# Side-chain replacements in a minibinder against a COQ10 START domain protein

The target is the coenzyme Q-binding protein COQ10 START domain-containing protein from Planctomycetaceae.

Target sequence: MELSFEQTVPADRETLFRFHEDPDHLGLLLSEWPGFRVLRHAGNIQPGAETWVEQMIAGCLPVVMGFRHDLYEPDHRFGETMFHGPFSRFSHIHEFEETSAGTIVRDMLNVEMAWQFGGSLMTRTLLVRDLNAAFAFRHQSLQRLVESDVVSRFVNESE

Starting binder: ELQFNSKEELIEYLEKHAKKTKKKFPGVTVKIEEDEDGIPHIALYDKDGNILFAPKQAELYLK

Here is the predicted structure of the unmutated complex.
Amino acid sequence: MELSFEQTVPADRETLFRFHEDPDHLGLLLSEWPGFRVLRHAGNIQPGAETWVEQMIAGCLPVVMGFRHDLYEPDHRFGETMFHGPFSRFSHIHEFEETSAGTIVRDMLNVEMAWQFGGSLMTRTLLVRDLNAAFAFRHQSLQRLVESDVVSRFVNESE
Amino acid sequence: ELQFNSKEELIEYLEKHAKKTKKKFPGVTVKIEEDEDGIPHIALYDKDGNILFAPKQAELYLK
């Protein structure tokens, strides 16, 4: 199944992209999301980099996922694909599209259940609900960090 | 950072969350099983014994 989330953020595309290039900033975006932890990252977001996370599914079930970065188009998009986890496929593309009102930040997911996990409609419904809530939280968090100048401060300090 | 010094510590962590899962979904059978590499994980089954969800854990939980 494919899921897509987007928001318009009042910041320029390059600033937002550079903010996302630091893997530690994933922790800033999700710091208050219940049951989420970054376990490890190696490298940055360029092809071959890895990010490992733990997420509580339904608030109680710890799930570990390992993602490998496999798409990098500076200032436009990057992406990663799960190589370890409970799904047969989980890919995530981050896009940044500049407009007159700011930047559209887009998260595009392609998620497929393994045959032995996808036989229950309840399991699929819970997954979709959890993904919707997590990305709604992530987008709200980014909006807050932009409006408080945190994003621009981190990017300016690294230049 | 979630890392454990032994398989037994990881099993204790998983048992804690298995109890929470069983309380939240009382019609589900919750077990702790090992994958092909001997890494423990939680497995969920319906009342008829069909697998619902059995996510593998990662060896990086173990030091």

All structures here are computer models, and every effect on binding is predicted from them rather than measured.

Trial 1. The binder replacements Lys56→Leu and Tyr61→Val greatly reduce predicted affinity. In the parent, meaning the best design so far, Lys56 only grazes the target, while loop residue Tyr61 hydrogen-bonds to target Glu54 and rests against target Val64. The variant cannot be placed reliably, so its contacts are unknown. Losing the tyrosine is a plausible cause, since valine has neither its reach nor its hydroxyl. The starting design remains the parent.

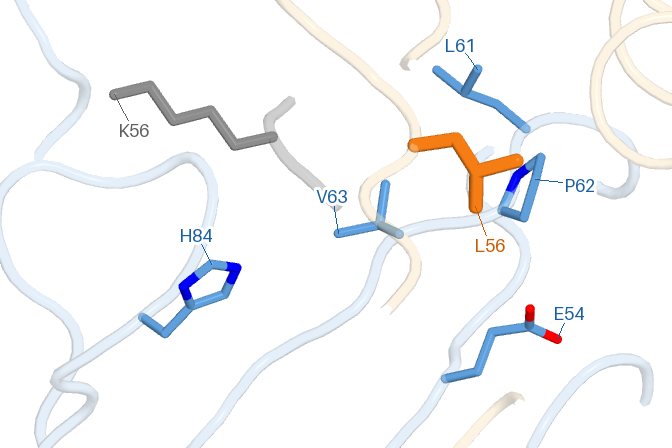
Lys56→Leu, overlaid on the parent's pose, with the old side chain gray, the new one orange, and target Glu54, Leu61, Pro62, Val63 and His84 blue. The close-ups each come from a single predicted structure, whose polar contacts are dashed; the text goes by what most predictions agree on, which may be fewer bonds.

Trial 2. Placed in the parent, Leu2→Asn and Leu52→Glu appear favorable to predicted binding. Both lie in binder loops. Leu52 hardly meets the target, whereas the carboxylate of Glu52 accepts a hydrogen bond from target Ser120. Asn2 gives up leucine's contact with target Arg37, but neighboring Gln3 now hydrogen-bonds to that arginine and touches target Leu39. These gains apparently outweigh a lost bond from binder Gln57 to the backbone of target Pro62. The variant becomes the parent.

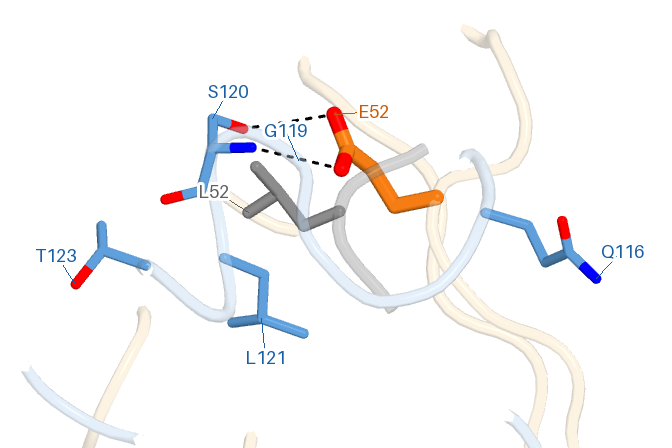
Leu52→Glu beside target Gln116, Ser120 and Thr123.

Trial 3. For Ile42→Leu and Phe53→Tyr, the prediction is that binding holds steady. Position 42, in the binder's second strand, trades target Leu61 for Pro62. Loop residue Tyr53 also leaves Leu61, but stays against target Val63 and Pro86 and adds a hydrogen bond to the backbone of target Val64. Elsewhere, binder Tyr13 takes over from Gln3 in bonding to target Arg37. Gains and losses seem to cancel, and the parent is retained.

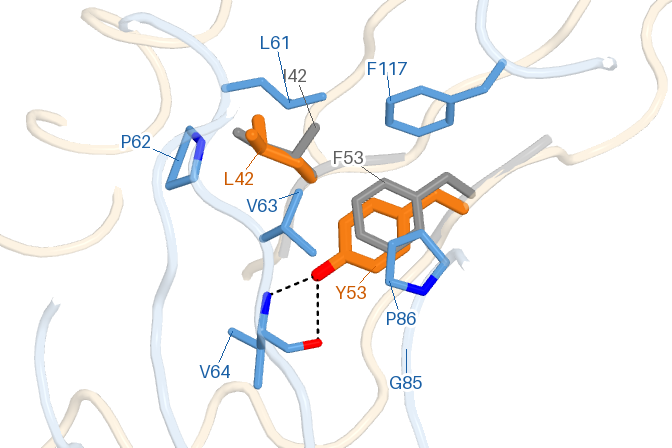
Ile42→Leu and Phe53→Tyr near target Leu61 through Val64 and Pro86, with the parent overlaid on the new pose.

Trial 4. Gln3→Arg with Glu52→Leu gives what is predicted to be a better binder. Loop residue Arg3 loses glutamine's hydrogen bond to target Arg37, but lies against target Arg37 and Leu39 and forms a salt bridge with target Glu54. Restoring Leu52 sacrifices the bond to target Ser120. The salt bridge may repay both losses and the cost of bringing two arginines close together. Both replacements are carried forward.

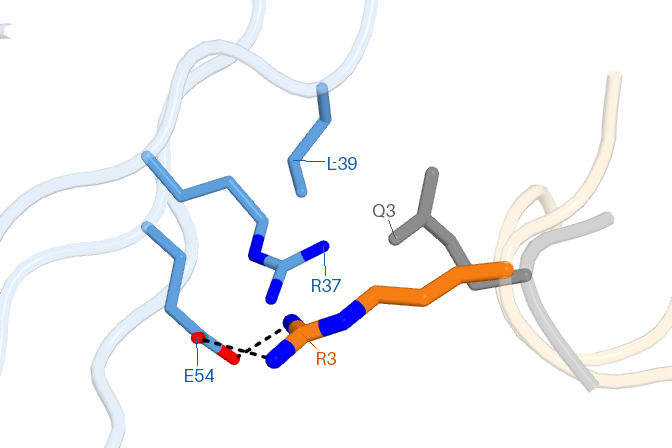
Gln3→Arg with target Arg37, Leu39 and Glu54.

Trial 5. Owing to Ala58→Leu and Leu60→Glu, the modelled complex weakens sharply. In the binder's final loop, Leu58 stays on target Trp52 but exchanges target His84 for Val64. Glu60 forms a salt bridge with target Arg40, abandoning leucine's nonpolar contacts with target Leu39 and Trp52. Binder Ile51 and Ala54 also leave target Phe117. An ion pair may be poor compensation for that much hydrophobic packing, and the parent stands.

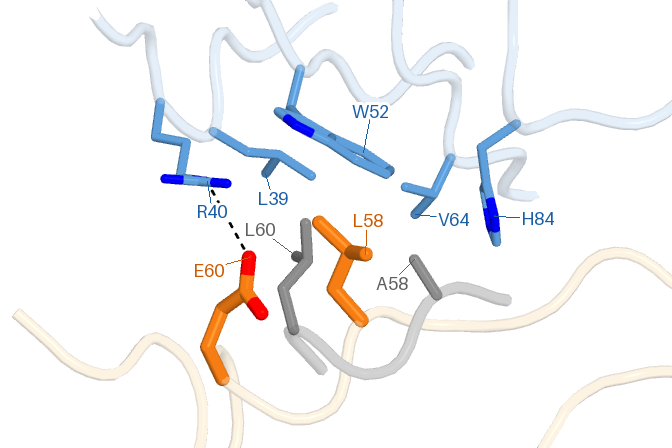
Ala58→Leu and Leu60→Glu among target Leu39, Arg40, Trp52, Val64 and His84.

Trial 6. The replacements Arg3→Gln, Lys24→Tyr and Ile42→Met greatly lower computed affinity. Gln3 loses the salt bridge to target Glu54. In the binder's first helix, Tyr24 leans on target Ala58 and Leu126 but lacks lysine's hydrogen bond to the Ala58 backbone, and nearby Thr21 leaves target Cys60. Met42 adds contact with target Pro62. The extra packing seemingly cannot make up for the polar links, and none of the replacements is kept.

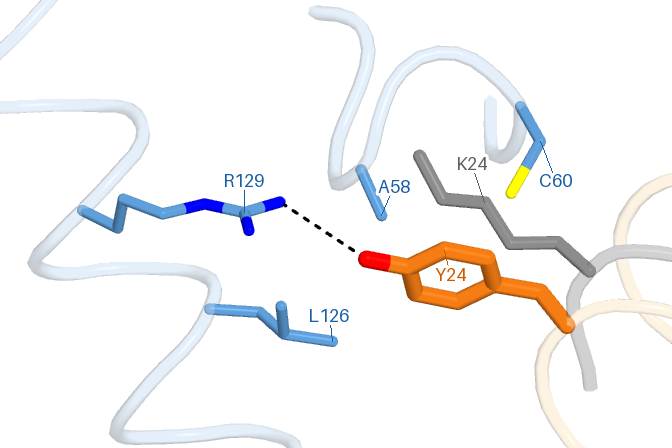
Lys24→Tyr with target Ala58, Cys60, Leu126 and Arg129.

Trial 7. In the parent, Phe53→Tyr and Ala54→Pro appear strongly unfavorable to modelled binding. Tyr53 again bonds to the backbone of target Val64, while losing target Leu61 and Phe117. Pro54 and binder Ile51 also part from Phe117, and the binder shifts on the target. Because Tyr53 is tolerated in trial 3, suspicion falls on proline's restriction of the loop backbone, although the backgrounds differ. The pair is discarded.

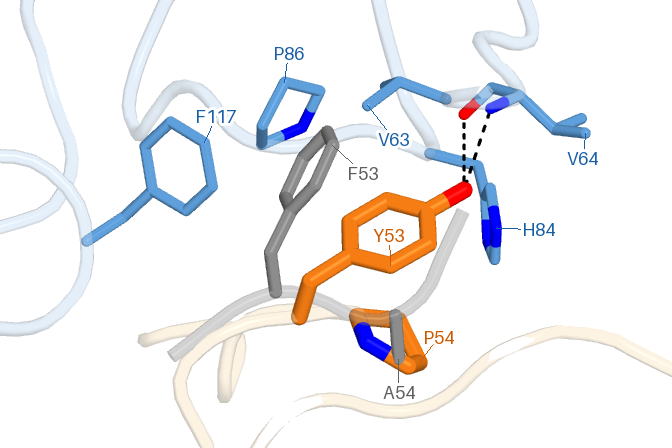
Phe53→Tyr and Ala54→Pro near target Val63, Val64, His84, Pro86 and Phe117, with the parent overlaid on the new pose.

Trial 8. With Arg3→Pro and Phe25→Met, predicted binding deteriorates severely. The parent uses Arg3 to pair with target Glu54 and loop residue Phe25 to cover target Ala58, Met122 and Leu126. Proline cannot supply the charge, and methionine lacks the flat ring. Either could matter, but no trustworthy arrangement of the new complex emerges to test the idea. The parent is unchanged.

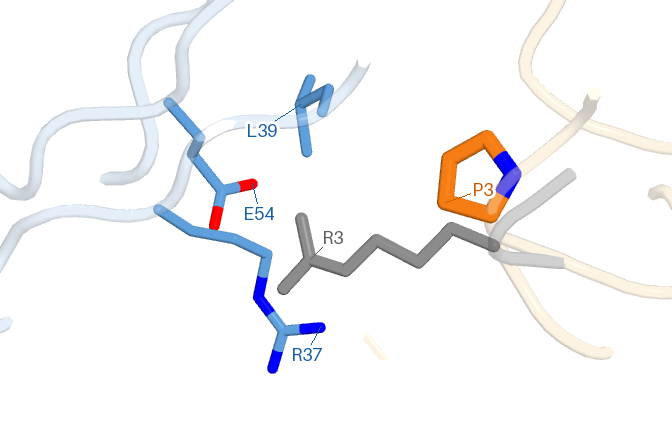
Arg3→Pro, overlaid on the parent's pose, with target Arg37, Leu39 and Glu54.

Trial 9. Ala58→Tyr with Leu60→Val is expected to make a worse binder. Tyr58 leaves target Trp52 and His84 for target Val64 and a hydrogen bond to the backbone of target Pro62. The shorter Val60 keeps Trp52 and bonds through its backbone to target Arg40, but no longer reaches target Leu39. As in trial 5, new polar contacts do not seem to replace the original fit. Neither replacement is adopted.

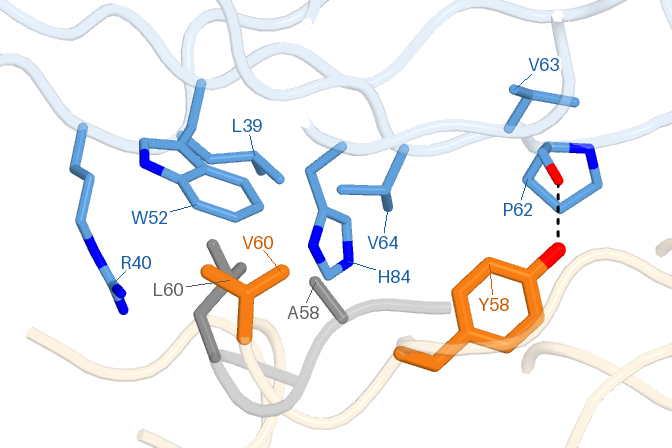
Ala58→Tyr and Leu60→Val among target Leu39, Arg40, Trp52, Pro62, Val64 and His84.

Trial 10. As a result of Pro55→Val and Tyr61→Leu, the computed complex weakens. Binder loop residue Pro55 fits against target Leu61, Val63 and Pro86, of which valine retains only the last. The binder's new Leu61 preserves tyrosine's contacts with target Leu39 and Val64 but cannot hydrogen-bond to target Glu54. Reduced packing, a looser loop or the missing tyrosine could each contribute. The parent stays.

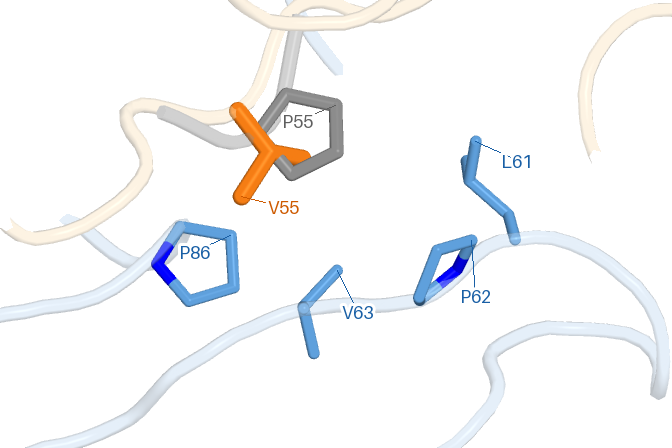
Pro55→Val against target Leu61, Pro62, Val63 and Pro86.

Trial 11. The replacements Tyr13→Gln and Leu14→Ile cut predicted affinity drastically. From the binder's first helix, Tyr13 hydrogen-bonds to target Glu54 and lies against target Pro62, which Leu14 merely brushes. The variant's placement is too uncertain to interpret. Glutamine removes the aromatic surface, and β-branched isoleucine may unsettle the helix, but both explanations are conjecture. The variant is set aside.

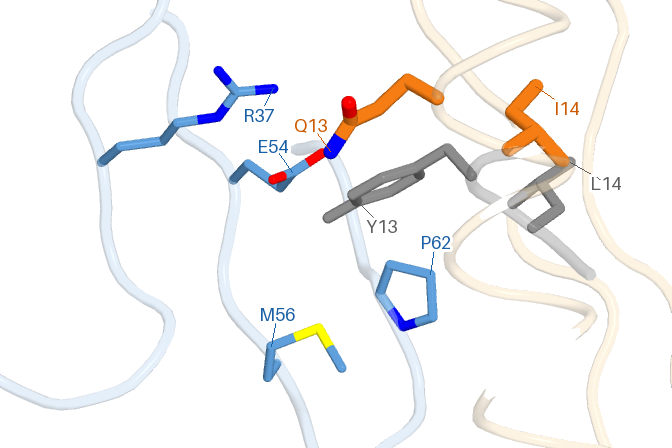
Tyr13→Gln and Leu14→Ile with target Arg37, Glu54, Met56 and Pro62.

Trial 12. Introduced together, Arg3→Gln and Leu60→Pro seem unfavorable to predicted binding. Gln3 recovers its hydrogen bond to target Arg37 at the expense of the salt bridge to target Glu54. Pro60 touches target Trp52 but loses target Leu39, and binder Phe25 and Pro55 lose some packing too. The result fits a preference for arginine at position 3, though proline may share the blame. The parent is kept.

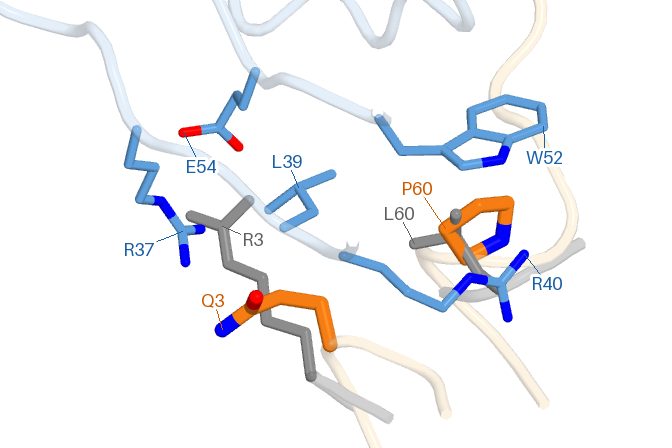
Arg3→Gln and Leu60→Pro near target Arg37, Leu39, Arg40, Trp52 and Glu54.

Trial 13. For Val28→Ile and Ala54→Val, the computed outcome is that binding deteriorates. Binder loop position 28 stays at the fringe of the interface. Ala54 sits against target Phe117, whereas Val54 finds no lasting contact, and binder Ile51 and Phe53 lose that ring as well. A branched side chain may prevent this loop from settling around it. Neither replacement goes forward.

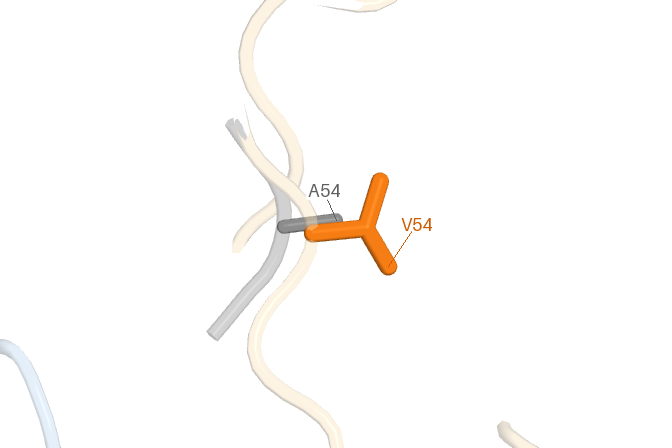
Ala54→Val, with the parent overlaid on the new pose and no target residue near enough to draw.

Trial 14. Owing to Asn2→Arg and Lys24→Asp, the complex is predicted to weaken greatly. Neither residue at binder position 2 engages the target steadily. Lys24 donates a hydrogen bond to the backbone of target Ala58, which short, negatively charged aspartate cannot reproduce; it only skims target Cys60. That loss, shared with trial 6, is the likelier explanation. The parent remains.

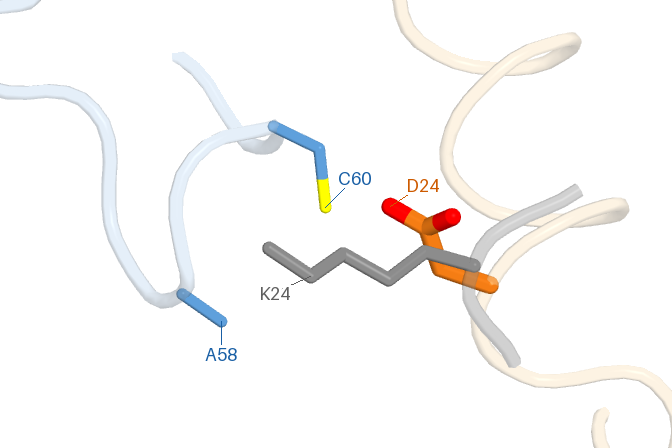
Lys24→Asp beside target Ala58 and Cys60.

Trial 15. Val28→Phe with Leu44→Trp yields a worse binder in the prediction. Both original residues scarcely reach the target. Phe28 now meets target Met122, and Trp44, on the binder's second strand, covers target Leu61, Met122 and Leu126. These added contacts do not explain the decline, although such large rings might strain the binder's own fold. The pair is dropped.

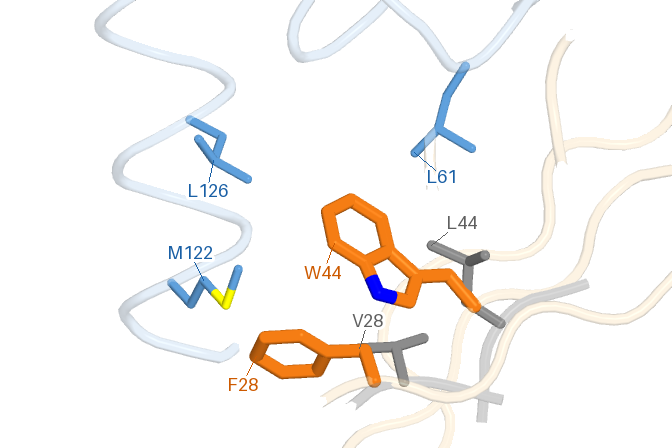
Val28→Phe and Leu44→Trp with target Leu61, Met122 and Leu126.

Trial 16. The replacements Gln57→Ser and Tyr61→His reduce modelled affinity. In the binder's final loop, Ser57 loses the glancing contacts of glutamine. His61 stays on target Val64 but loses target Leu39 and the hydrogen bond to target Glu54. A smaller, more polar ring may suit this largely nonpolar patch less well. The parent is retained.

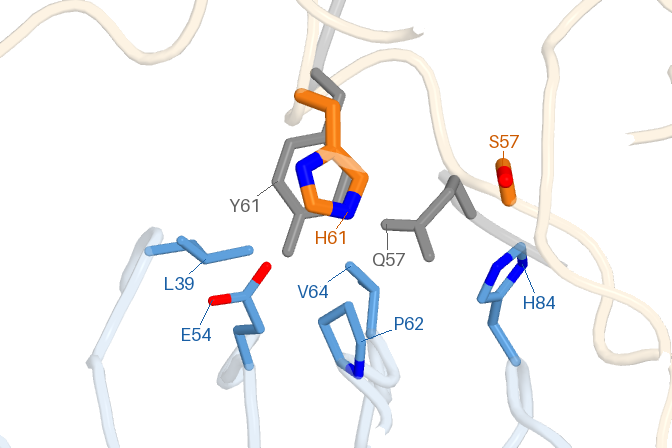
Gln57→Ser and Tyr61→His among target Leu39, Glu54, Pro62, Val64 and His84.

Trial 17. Placed in the parent, Asn2→Leu, Leu52→Ile and Tyr61→Phe appear favorable to computed binding. Binder position 2 still makes no steady contact, and position 52 remains peripheral. Phe61 gives up target Glu54 and Val64, keeps target Leu39, and settles against target Arg40 and Trp52. The tyrosine hydroxyl thus seems dispensable, and the new ring packing plausibly supplies the gain, though no variant isolates it. All three replacements enter the parent.

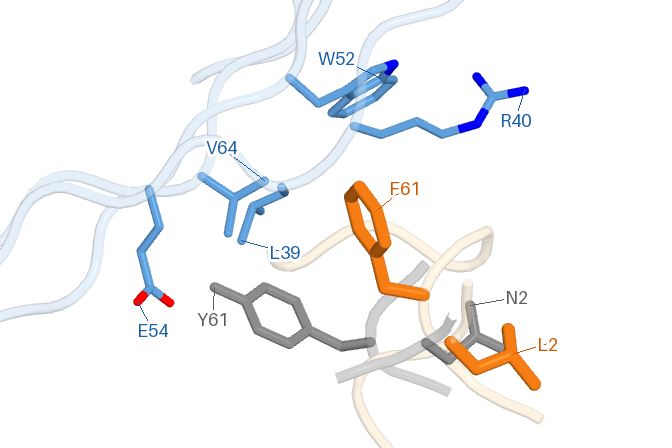
Tyr61→Phe and Asn2→Leu with target Leu39, Arg40, Trp52, Glu54 and Val64.

Trial 18. With Leu44→Met and Ala54→Arg, binding is predicted to deteriorate sharply. Met44 makes fuller contact with target Leu61, while Arg54, like alanine in this parent, only grazes target Phe117. The losses occur nearby: binder Ile51, Phe53 and Pro55 separate from target Phe117, Met113 and Leu61, respectively. A long, charged residue at position 54 may disturb the whole loop. The parent stands.

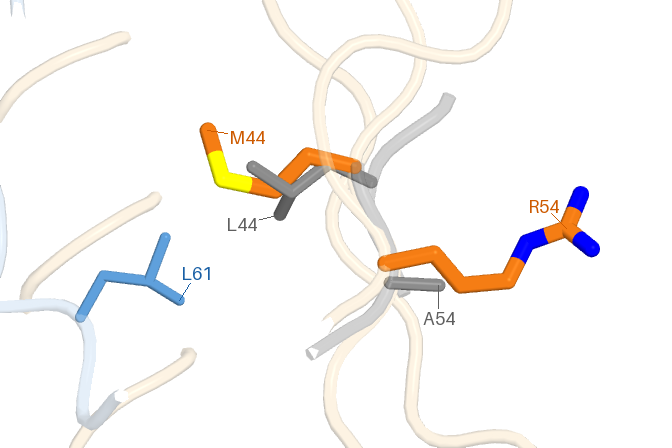
Leu44→Met and Ala54→Arg with target Leu61.

Trial 19. Following Ile42→Thr and Phe61→Ala, the modelled complex becomes far weaker. In the parent, Ile42 rests on target Leu61 and Pro62, and Phe61 on target Leu39, Arg40 and Trp52. The variant has no dependable binding geometry, so the cause can only be inferred: the two replacements remove hydrophobic surface from separate parts of the interface. Neither is kept.

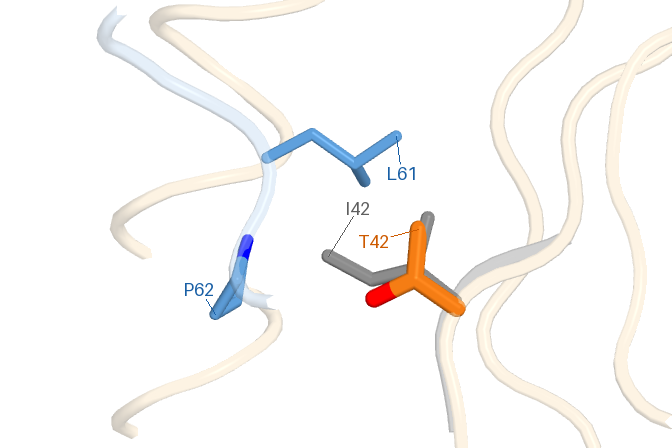
Ile42→Thr, overlaid on the parent's pose, with target Leu61 and Pro62.

The best design is that of trial 17, which has a confidently modelled interface and is predicted to bind far better than the starting binder. Its net replacements are Gln3→Arg, Leu52→Ile and Tyr61→Phe.

Final binder: ELRFNSKEELIEYLEKHAKKTKKKFPGVTVKIEEDEDGIPHIALYDKDGNIIFAPKQAELFLK

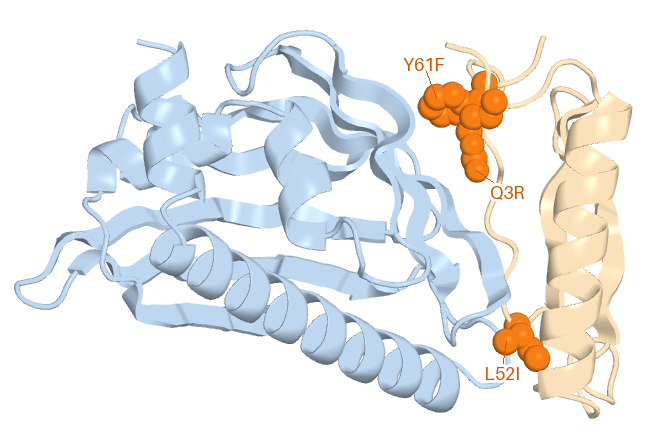
The whole final complex, with the target pale blue, the binder pale orange and side chains that differ from the start as orange spheres.

Since every trial combines replacements, the preferences of single positions are inferences. The predictions favor a mainly hydrophobic binder surface. Binder Ile42, Phe53 and Pro55 together cover target Leu61 through Val63 and Pro86, while binder Ile51 and Phe53 hold target Phe117, and binder Phe25 meets target Ala58 and Leu126. Around target Leu39 and Trp52, the favored binder residues are a small alanine at 58, leucine at 60 and a large, nonpolar aromatic ring at 61.

They also favor a few well-placed polar groups on the binder: arginine at 3 and tyrosine at 13 to engage target Glu54, and lysine at 24 to reach the target backbone. Binder His17 bonds to that backbone too, but is never varied.

The predictions disfavor variants that replace Ala54 with proline or a bulkier residue, enlarge Ala58, put large rings at both 28 and 44, place an acid at 24 or 60, or shrink the side chain at 61. On this target, a new hydrogen bond or salt bridge generally looks a poor bargain when it costs the hydrophobic packing of the binder's final loop.